Changing an antibody Fv against a DUF6970 domain-containing protein

The starting design is an antibody Fv, a paired heavy-chain and light-chain variable domain, and its target is a DUF6970 domain-containing protein from Bacteroidota. Both the structures and the changes in binding described here come from computation; none has been measured. Residues are numbered sequentially along each chain.

Target sequence: MKRYIILIIGLSIVYISSCQKLNIEKGTPKCITSLIKDFDNSQNCMDSVNVKKYSFQGKIVYVFNPGICGADMTSEVVDYNCNSLGFLGGISGNTIINCEDFSHAKFESVTWEKK

Starting antibody: VH: QVQLQQPGAELVKPGASVKLSCKASGYDIAVYFMNWVKQRPGQGLEWIGNIRAYSGDINYNERFKSKATLTVDTSSSTAYMQLSSLTSDDSAVYYCARPAIGVGGLAYWGQGTLVTVSA VL: EIVMTQAAPSVPVTPGESVSISCRSSKSVVDSNGVNWLYWFLQRPGQSPQLLIYRVSNRYSGVPDRFSGSGSGTAFTLRISRVEAEDVGVYYCLQGLEYPYTFGAGTKLELK

A model of the two together, with the target as the first chain:
């Protein structure tokens, strides 16, 4: 492993400064932020990978969308305490979370998207 | 990269206790359930229990409730399982495993610790 | 407690042929959302179990498309087409619907 010392210190400073920032919506629960960091690191897809916030059954929930790079992908729904509430999509095309159709959920915001 | 690192082997005497470690790297250990699984030599897999530090939830298979104690030290990113009052029936490989977001299940596994209980 | 039954303790196969491995549960593994909590694992000799199929039919990352899963409710099948030498090992099903999570006893895939 080689190090370059020329103006590399200046380039390393620029290289280190803020370029690796995850753009996660302010006010997101810490456990959700931790899940998003893990999700980002585990996803090779770069197309339509995101986490979206909804109001559902009187509570805030987060939907982890793995993108469109594979067939029959599933999205996990997680509450604000990072409990899994289930999965949407897949081969079955599931739309039910906690005994209710998730189409009833109100979209609130995009918490994070992969770019 | 997610890794779950376990010691390879522990040799212990009957009646003693042992504390098995599972060091997590590449993610926040607190936010996922850490699962523990037993496998006796030449035998199948038994789920022991799980723990999630973020919520404080601990769940045990009833068969292991008086045998195993699960803890997590978030500052060292290490999950522990203590096995008490060891007998030859406790000689096995013990795995830690966690789910993956969007998948569930037991997606990441440690390499296992072989516990040998011998007189 | 849900009992998972893999009736065949071993299945012999000729390389290049297809094989099916069965798993049955004593109770439906379908949750109130219609999700079947059924998983398949391979444990090769001397290795940790590795996830192959999650929630019946979804291939985990890096799993070849010759592995496929099917079934619902209480009866499930893992199919391996064009078996290779690397597929030798013990296959386990797991239900993740309710605690305690329970595995089948395993089915050993053996090359003839």
């Amino acid at each position: 492993m080689k190090r370059y010392i020329i103006l590399i210190i200046g380039l390393s400073i620029v290289y280190i400064s803020s370029c690796q920032k995850l753009n996660i919506e302010k006010g997101t629960p810490k456990c959700i932020t931790s899940l998003i960091k893990d999700f980002d690191n585990s996803q090779n897809c770069m197309d339509s990978v995101n986490v979206k916030k909804y109001s559902f059954q009187g509570k805030i929930v987060y939907v982890f969308n793995p993108g469109i790079c594979g067939a029959d992908m599933t999205s996990e729904v997680v509450d604000y305490n990072c409990n899994s509430l289930g999965f949407l999509g897949g081969i079955s095309g599931n739309t039910i979370i906690n005994c209710e159709d998730f189409s009833h959920a109100k979209f609130e915001s995009v918490t994070w998207e992969k770019k | 990269q997610v890794q779950l690192q376990q010691p390879g082997a522990e040799l212990v005497k009957p009646g003693a206790s042992v504390k098995l470690s599972c060091k997590a790297s590449g993610y926040d250990i607190a936010v996922y359930f850490m699962n523990w699984v037993k496998q006796r030599p030449g035998q199948g897999l038994e789920w022991i229990g799980n723990i999630r530090a973020y919520s404080g939830d601990i769940n045990y298979n009833e068969r292991f409730k008086s045998k195993a104690t699960l803890t997590v030290d978030t500052s060292s990113s290490t999950a522990y399982m203590q096995l008490s009052s060891l007998t030859s029936d406790d000689s096995a490989v013990y795995y830690c495993a966690r789910p993956a977001i969007g998948v569930g299940g037991l997606a990441y596994w440690g390499q296992g610790t072989l516990v040998t209980v011998s007189a | 407690e849900i009992v998972m039954t893999q009736a065949a303790p071993s299945v012999p196969v000729t390389p290049g042929e297809s094989v099916s491995i069965s798993c049955r549960s004593s109770k439906s593994v379908v949750d109130s959302n219609g999700v079947n909590w059924l998983y398949w694992f391979l444990q090769r000799p001397g290795q940790s179990p590795q996830l192959l199929i999650y929630r019946v039919s979804n291939r985990y990352s890096g799993v070849p498309d010759r592995f496929s899963g099917s079934g619902s409710g209480t009866a499930f099948t893992l199919r391996i087409s064009r078996v290779e030498a690397e597929d030798v090992g013990v296959y386990y099903c797991l239900q993740g619907l309710e605690y305690p999570y329970t595995f089948g006893a395993g089915t050993k895939l053996e090359l003839k």

In the starting model, the heavy chain covers a target helix. Its Val31 rests against target Cys31, Ser34 and Leu35, Tyr32 reaches Leu35 and Asp38, and Arg98 forms a salt bridge with Asp38. Heavy-chain Ile101 sits among Phe39, Phe64 and Glu76, while Arg52 hydrogen-bonds around Asn81 to Asn83. The light chain takes the other side: Asn33 meets the loop at Ile96 to Cys99, and Trp37 and Arg55 lie against Phe87. This is the first baseline, and each candidate is compared with the best design so far.

The first candidate carries heavy-chain Ala100 to Lys and light-chain Trp37 to Phe. Ala100 sits near target Glu76, and Trp37 stacks against target Phe87. The pair is predicted to bind much better and becomes the baseline. Lys100 lies near Ser42 and Glu76, and Phe37 keeps the Phe87 contact. A positive charge near Glu76 may help, but contacts this similar don't explain the size of the gain or divide it between the two.

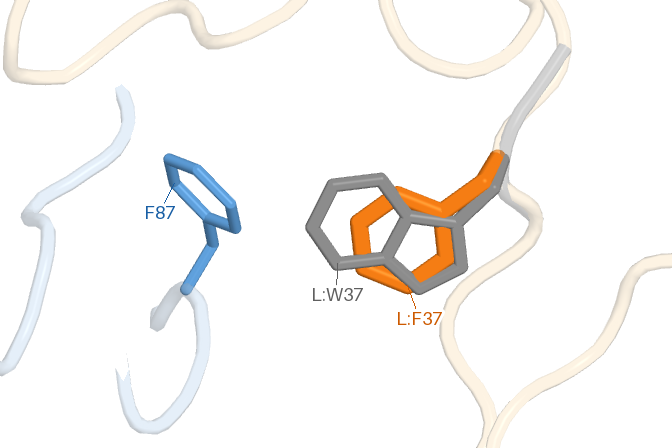
Light-chain Trp37 to Phe beside target Phe87, with the old side chain in gray, the new one in orange and the target residue in blue. Here and below, any dashes link polar atoms that lie close in one sampled model; some don't hold up in repeat predictions, and the text doesn't count them.

Next come heavy-chain Ile101 to Leu and light-chain Asn58 to Tyr. Ile101 fills the space by Phe39, Phe64 and Glu76; Asn58 is only loosely near Asp72, Thr74 and Gly90. Together they are predicted to be harmless, with essentially no change, and the baseline stays. Leu101 adds Leu35, and Tyr58 gains contacts with Thr74, Gly90 and Ile91. Two hydrogen bonds disappear elsewhere, one to Thr74 and one to Cys99, so gains and losses may cancel.

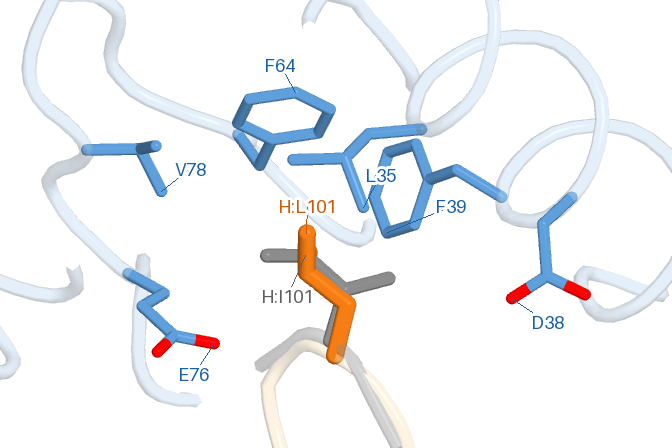
Heavy-chain Ile101 to Leu, with target Leu35, Asp38, Phe39, Phe64, Glu76 and Val78.

The third candidate has heavy-chain Arg52 to Lys and Leu106 to Phe. Arg52 hydrogen-bonds to the backbone of Cys82 and to Asn83, whereas Leu106 has no steady target contact. The modelled interaction gets weaker, and the baseline is kept. Lys52 retains both bonds and Phe106 still meets nothing; light-chain Arg55 loses its contact with Thr74. These contacts offer no clear reason for the loss.

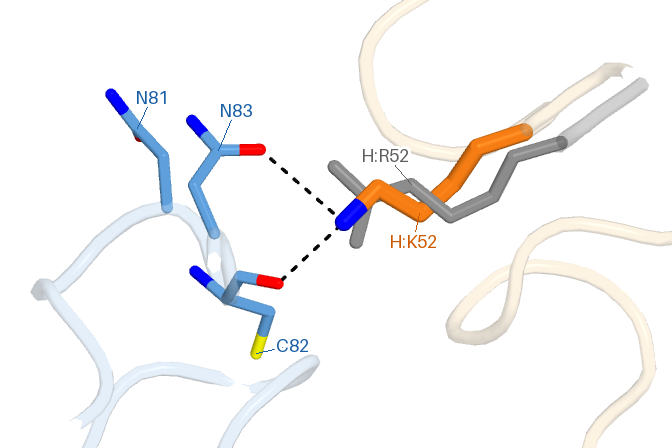
Heavy-chain Arg52 to Lys, with target Asn81, Cys82 and Asn83.

Heavy-chain Val31 to Met is then paired with light-chain Asn58 to Met. Val31 nestles against Cys31, Ser34 and Leu35, and Asn58 remains at the loose edge near Gly90. This candidate is predicted to bind far worse, so the baseline stands. The model can no longer place the antibody reliably, leaving no new contacts to read. Methionine's longer side chain may not fit where valine does, though the pair leaves the cause open.

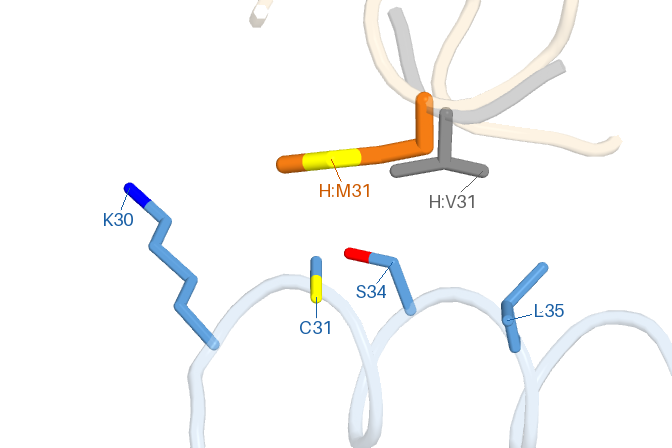
Heavy-chain Val31 to Met, laid onto the earlier design's pose, with target Lys30, Cys31, Ser34 and Leu35.

Two neighbors in the third heavy-chain loop change next: Val103 to Arg and Gly104 to Ile. Val103 is close to Glu76 and Phe87, and Gly104 is close to Phe87. The pair is predicted to be severely harmful, and the baseline remains. Again the docked position becomes unreliable. Both new side chains are much bulkier, so crowding is a reasonable suspicion, but neither mutation can be blamed alone.

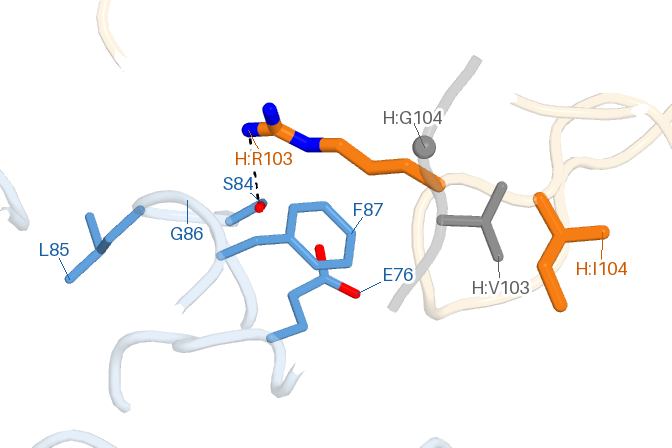
Heavy-chain Val103 to Arg and Gly104 to Ile, with target Glu76, Ser84, Leu85, Gly86 and Phe87.

Heavy-chain Tyr32 to Gln is tested alone. Tyr32 lies against Leu35 and Asp38 and hydrogen-bonds to Asp38. The candidate is predicted to bind better and becomes the new baseline. Gln32 keeps the Asp38 bond but gives up the broad contact. Nearby, Ile101 now reaches Leu35 and Asp38 instead of Glu76, and the backbone of heavy-chain Gly26 bonds to Asn41. The smaller polar side chain may leave room for these neighbors.

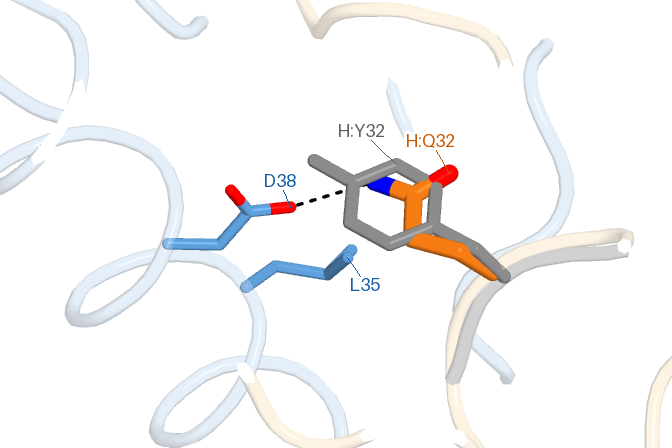
Heavy-chain Tyr32 to Gln, with target Leu35 and Asp38.

The following candidate combines heavy-chain Gln32 to Tyr with light-chain Asn58 to Gln. In the current baseline, Gln32 bonds to Asp38 and Asn58 bonds to the backbone of Ile91. The modelled interaction gets weaker, and the baseline holds. Tyr32 regains its contacts with Leu35 and Asp38, but the Gly26 bond to Asn41 goes, as does the contact between Ile101 and Leu35. Gln58 also loses its bond, so the setback may come from either position or both.

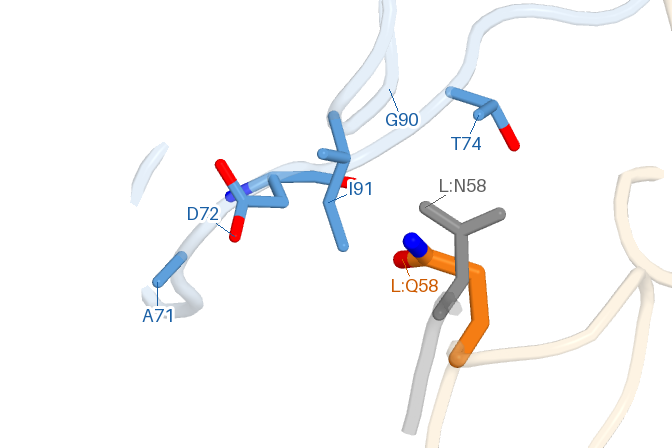
Light-chain Asn58 to Gln, with target Ala71, Asp72, Thr74, Gly90 and Ile91.

Heavy-chain Gln32 to Trp, again alone, replaces the side chain that bonds to Asp38. It is predicted to be strongly harmful, so Gln32 stays in the baseline. Trp32 rests on Leu35 but has no bond to Asp38, and heavy-chain Tyr27 and Asp28 lose contacts with Asp38 and Ser34. The greasy contact probably doesn't repay the lost polar one.

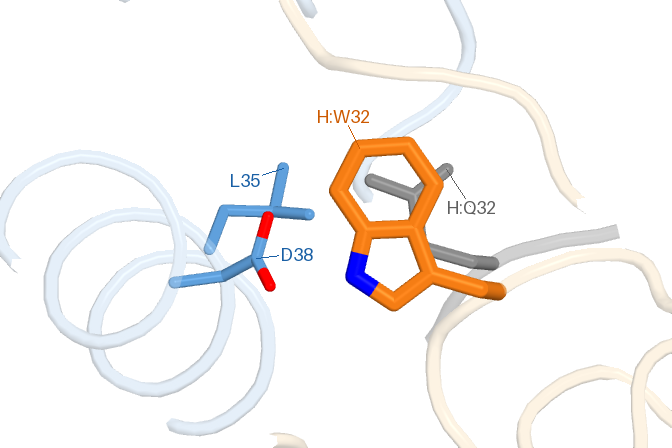
Heavy-chain Gln32 to Trp, with target Leu35 and Asp38.

Heavy-chain Arg52 to Phe is another single mutation. Arg52 bonds to the backbone of Cys82 and to Asn83. Binding is predicted to be far worse, and the baseline is unchanged. The model finds no dependable placement for this candidate. Phenylalanine's side chain cannot make those hydrogen bonds, which is a likely reason.

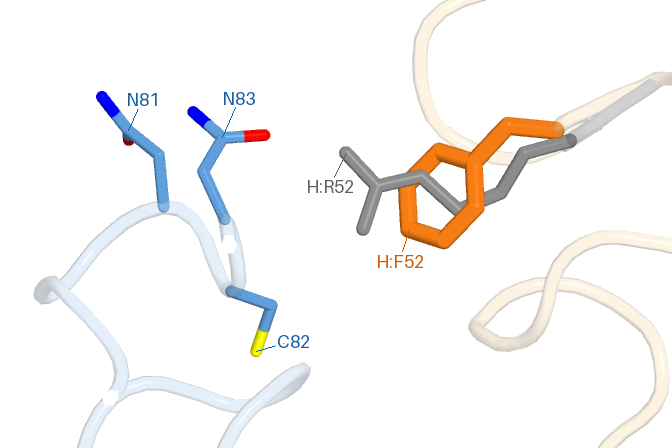
Heavy-chain Arg52 to Phe, laid onto the earlier design's pose, with target Asn81, Cys82 and Asn83.

Now heavy-chain Val31 to Thr joins Ile101 to Leu. Val31 contacts Cys31, Ser34 and Leu35; Ile101 contacts Leu35, Asp38, Phe39 and Phe64. The modelled interaction gets much weaker, with no trustworthy pose, and the baseline stays. Threonine is close to valine in size but more polar, which may suit this largely greasy spot poorly. The pairing keeps that tentative.

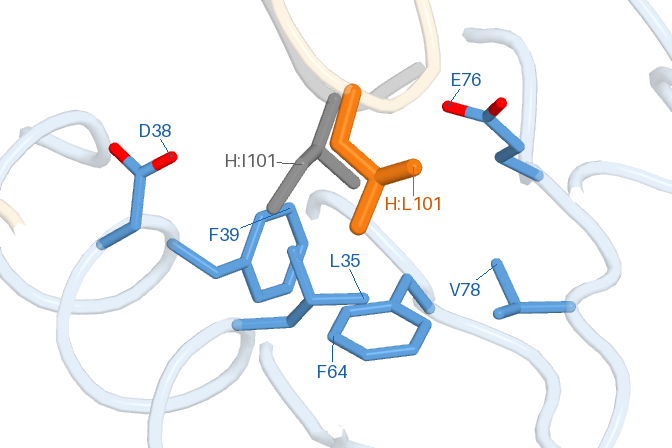
Heavy-chain Ile101 to Leu, laid onto the earlier design's pose, with target Leu35, Asp38, Phe39, Phe64, Glu76 and Val78.

Heavy-chain Arg52 to Lys returns, this time with light-chain Asn33 to Ser. Arg52 makes its bonds at Cys82 and Asn83, and Asn33 bonds to the backbone of Leu85 and Asn98 while touching Ile96 and Ile97. The pair is predicted to bind worse, leaving the baseline in place. Lys52 keeps only the Cys82 bond, and Ser33 reaches only Ile96. Shorter reach at Ser33 may contribute, but the two effects are not separated.

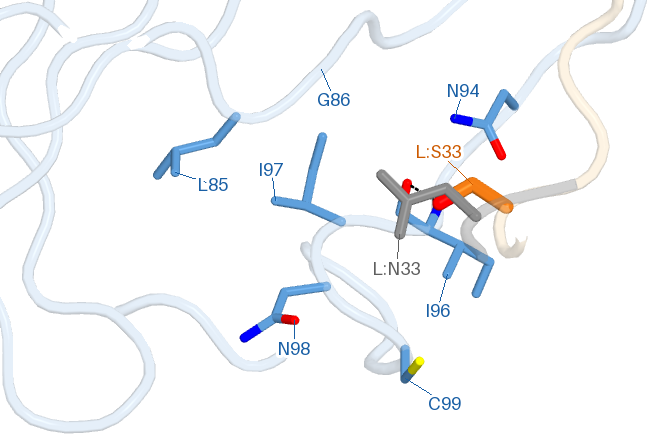
Light-chain Asn33 to Ser, with target Leu85, Gly86, Asn94, Ile96, Ile97, Asn98 and Cys99.

Heavy-chain Lys100 to Thr and light-chain Arg55 to Ala come next. Lys100 hovers near Ser42, Gln43 and Glu76; Arg55 bonds to Thr74 and lies against Phe87. Together they are predicted to be very harmful, and the baseline remains. Thr100 is merely near Asp38 and Ser42, while Ala55 has no steady contact. Two positive charges are gone from a site containing acidic residues, a plausible cost that cannot be assigned to one position.

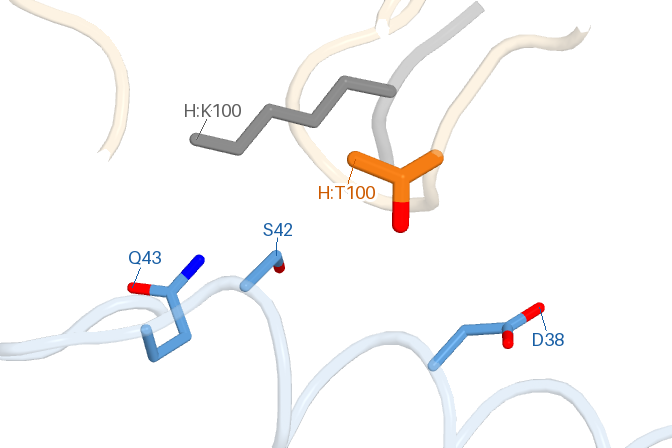
Heavy-chain Lys100 to Thr, with target Asp38, Ser42 and Gln43.

The next candidate has light-chain Asn33 to Asp and Ser57 to Ala. Asn33 bonds to the backbone of Leu85 and Asn98, and Ser57 sits loosely beside Ile91. The candidate is predicted to bind better and becomes the baseline. Asp33 now bonds to the backbone of Asn98 and Cys99 and touches Ile96, Ile97 and Asn98. Ala57 settles against Ile91, where a less polar side chain seems suitable. Their shares of the gain are unknown.

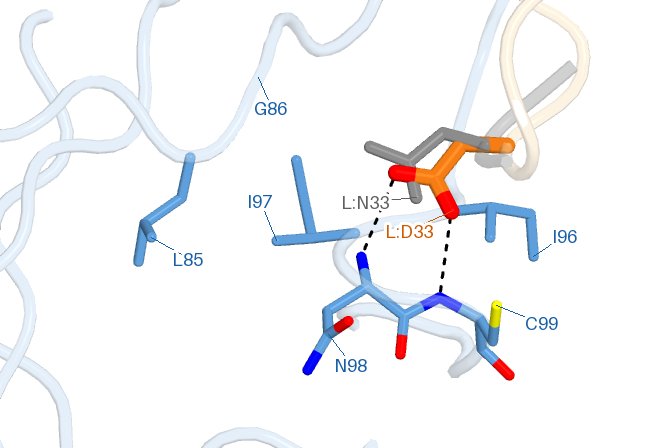
Light-chain Asn33 to Asp, with target Leu85, Gly86, Ile96, Ile97, Asn98 and Cys99.

Heavy-chain Tyr27 to Leu is combined with Ile101 to Leu. Tyr27 lies against Asp38, and Ile101 touches Leu35, Asp38, Phe39 and Phe64. Predicted binding falls sharply, and the baseline is retained. Leu27 still touches Asp38, and Leu101 trades Asp38 for Glu76. However, Gln32 loses its bond to Asp38 and Arg98 loses its salt bridge there, so weaker polar and charged pairing around Asp38 probably matters.

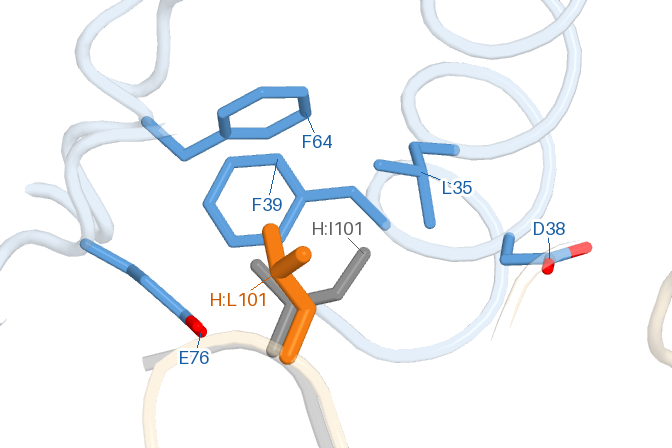
Heavy-chain Ile101 to Leu, with target Leu35, Asp38, Phe39, Phe64 and Glu76.

Finally, light-chain Asp33 to Phe is tried alone. Asp33 bonds to the backbone of Asn98 and Cys99 and contacts Ile96, Ile97 and Asn98. The mutation is predicted to be highly harmful, and the baseline is not replaced. Phe33 touches Ile96 and Cys99 but makes neither hydrogen bond, so greasy bulk appears a poor substitute for a small polar side chain.

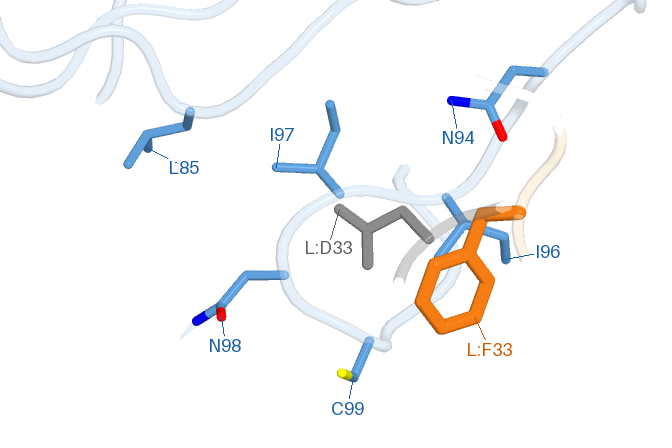
Light-chain Asp33 to Phe, with target Leu85, Asn94, Ile96, Ile97, Asn98 and Cys99.

The best design overall is therefore the candidate with Asp33 and Ala57 in the light chain, which also carries light-chain Phe37 and heavy-chain Gln32 and Lys100. It is predicted to bind far better than the starting antibody.

Final antibody: VH: QVQLQQPGAELVKPGASVKLSCKASGYDIAVQFMNWVKQRPGQGLEWIGNIRAYSGDINYNERFKSKATLTVDTSSSTAYMQLSSLTSDDSAVYYCARPKIGVGGLAYWGQGTLVTVSA VL: EIVMTQAAPSVPVTPGESVSISCRSSKSVVDSDGVNFLYWFLQRPGQSPQLLIYRVANRYSGVPDRFSGSGSGTAFTLRISRVEAEDVGVYYCLQGLEYPYTFGAGTKLELK

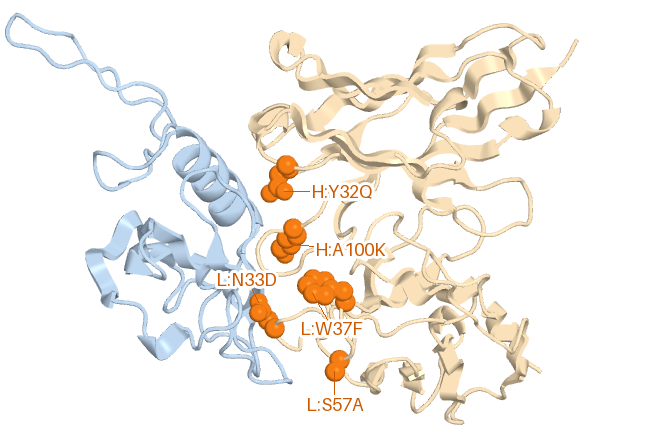
The whole final complex, with the target in pale blue, the binder in pale orange and the side chains that differ from the start as orange spheres.

For this target, the predictions favor a heavy chain that surrounds Asp38 with polar and positive groups: Gln32 and Arg98, with Tyr27 alongside. At position 32, glutamine does better than tyrosine, and tryptophan is best avoided. Arg52 is worth keeping for Cys82 and Asn83: phenylalanine alone is very costly, and lysine appears only in weaker pairs. Val31 suits the patch of Cys31, Ser34 and Leu35, although methionine and threonine were each tested with a partner. Ile101 fills a greasy pocket; leucine is neutral in one pair and present in two poor ones, so its own effect is unclear. Lys100, which bonds to the backbone of Ser42 in the final model, looks useful, as does light-chain Arg55, but neither is isolated.

On the light chain, position 33 wants a small polar side chain that can bond to the loop backbone at Asn98 and Cys99. Aspartate is favored, with its partner Ala57 sharing the credit, and phenylalanine is to be avoided. Phe37 suits Phe87, and Asn58 bonds to the backbone of Ile91. Bulk at heavy-chain positions 103 and 104 is a risk, at least when both change together.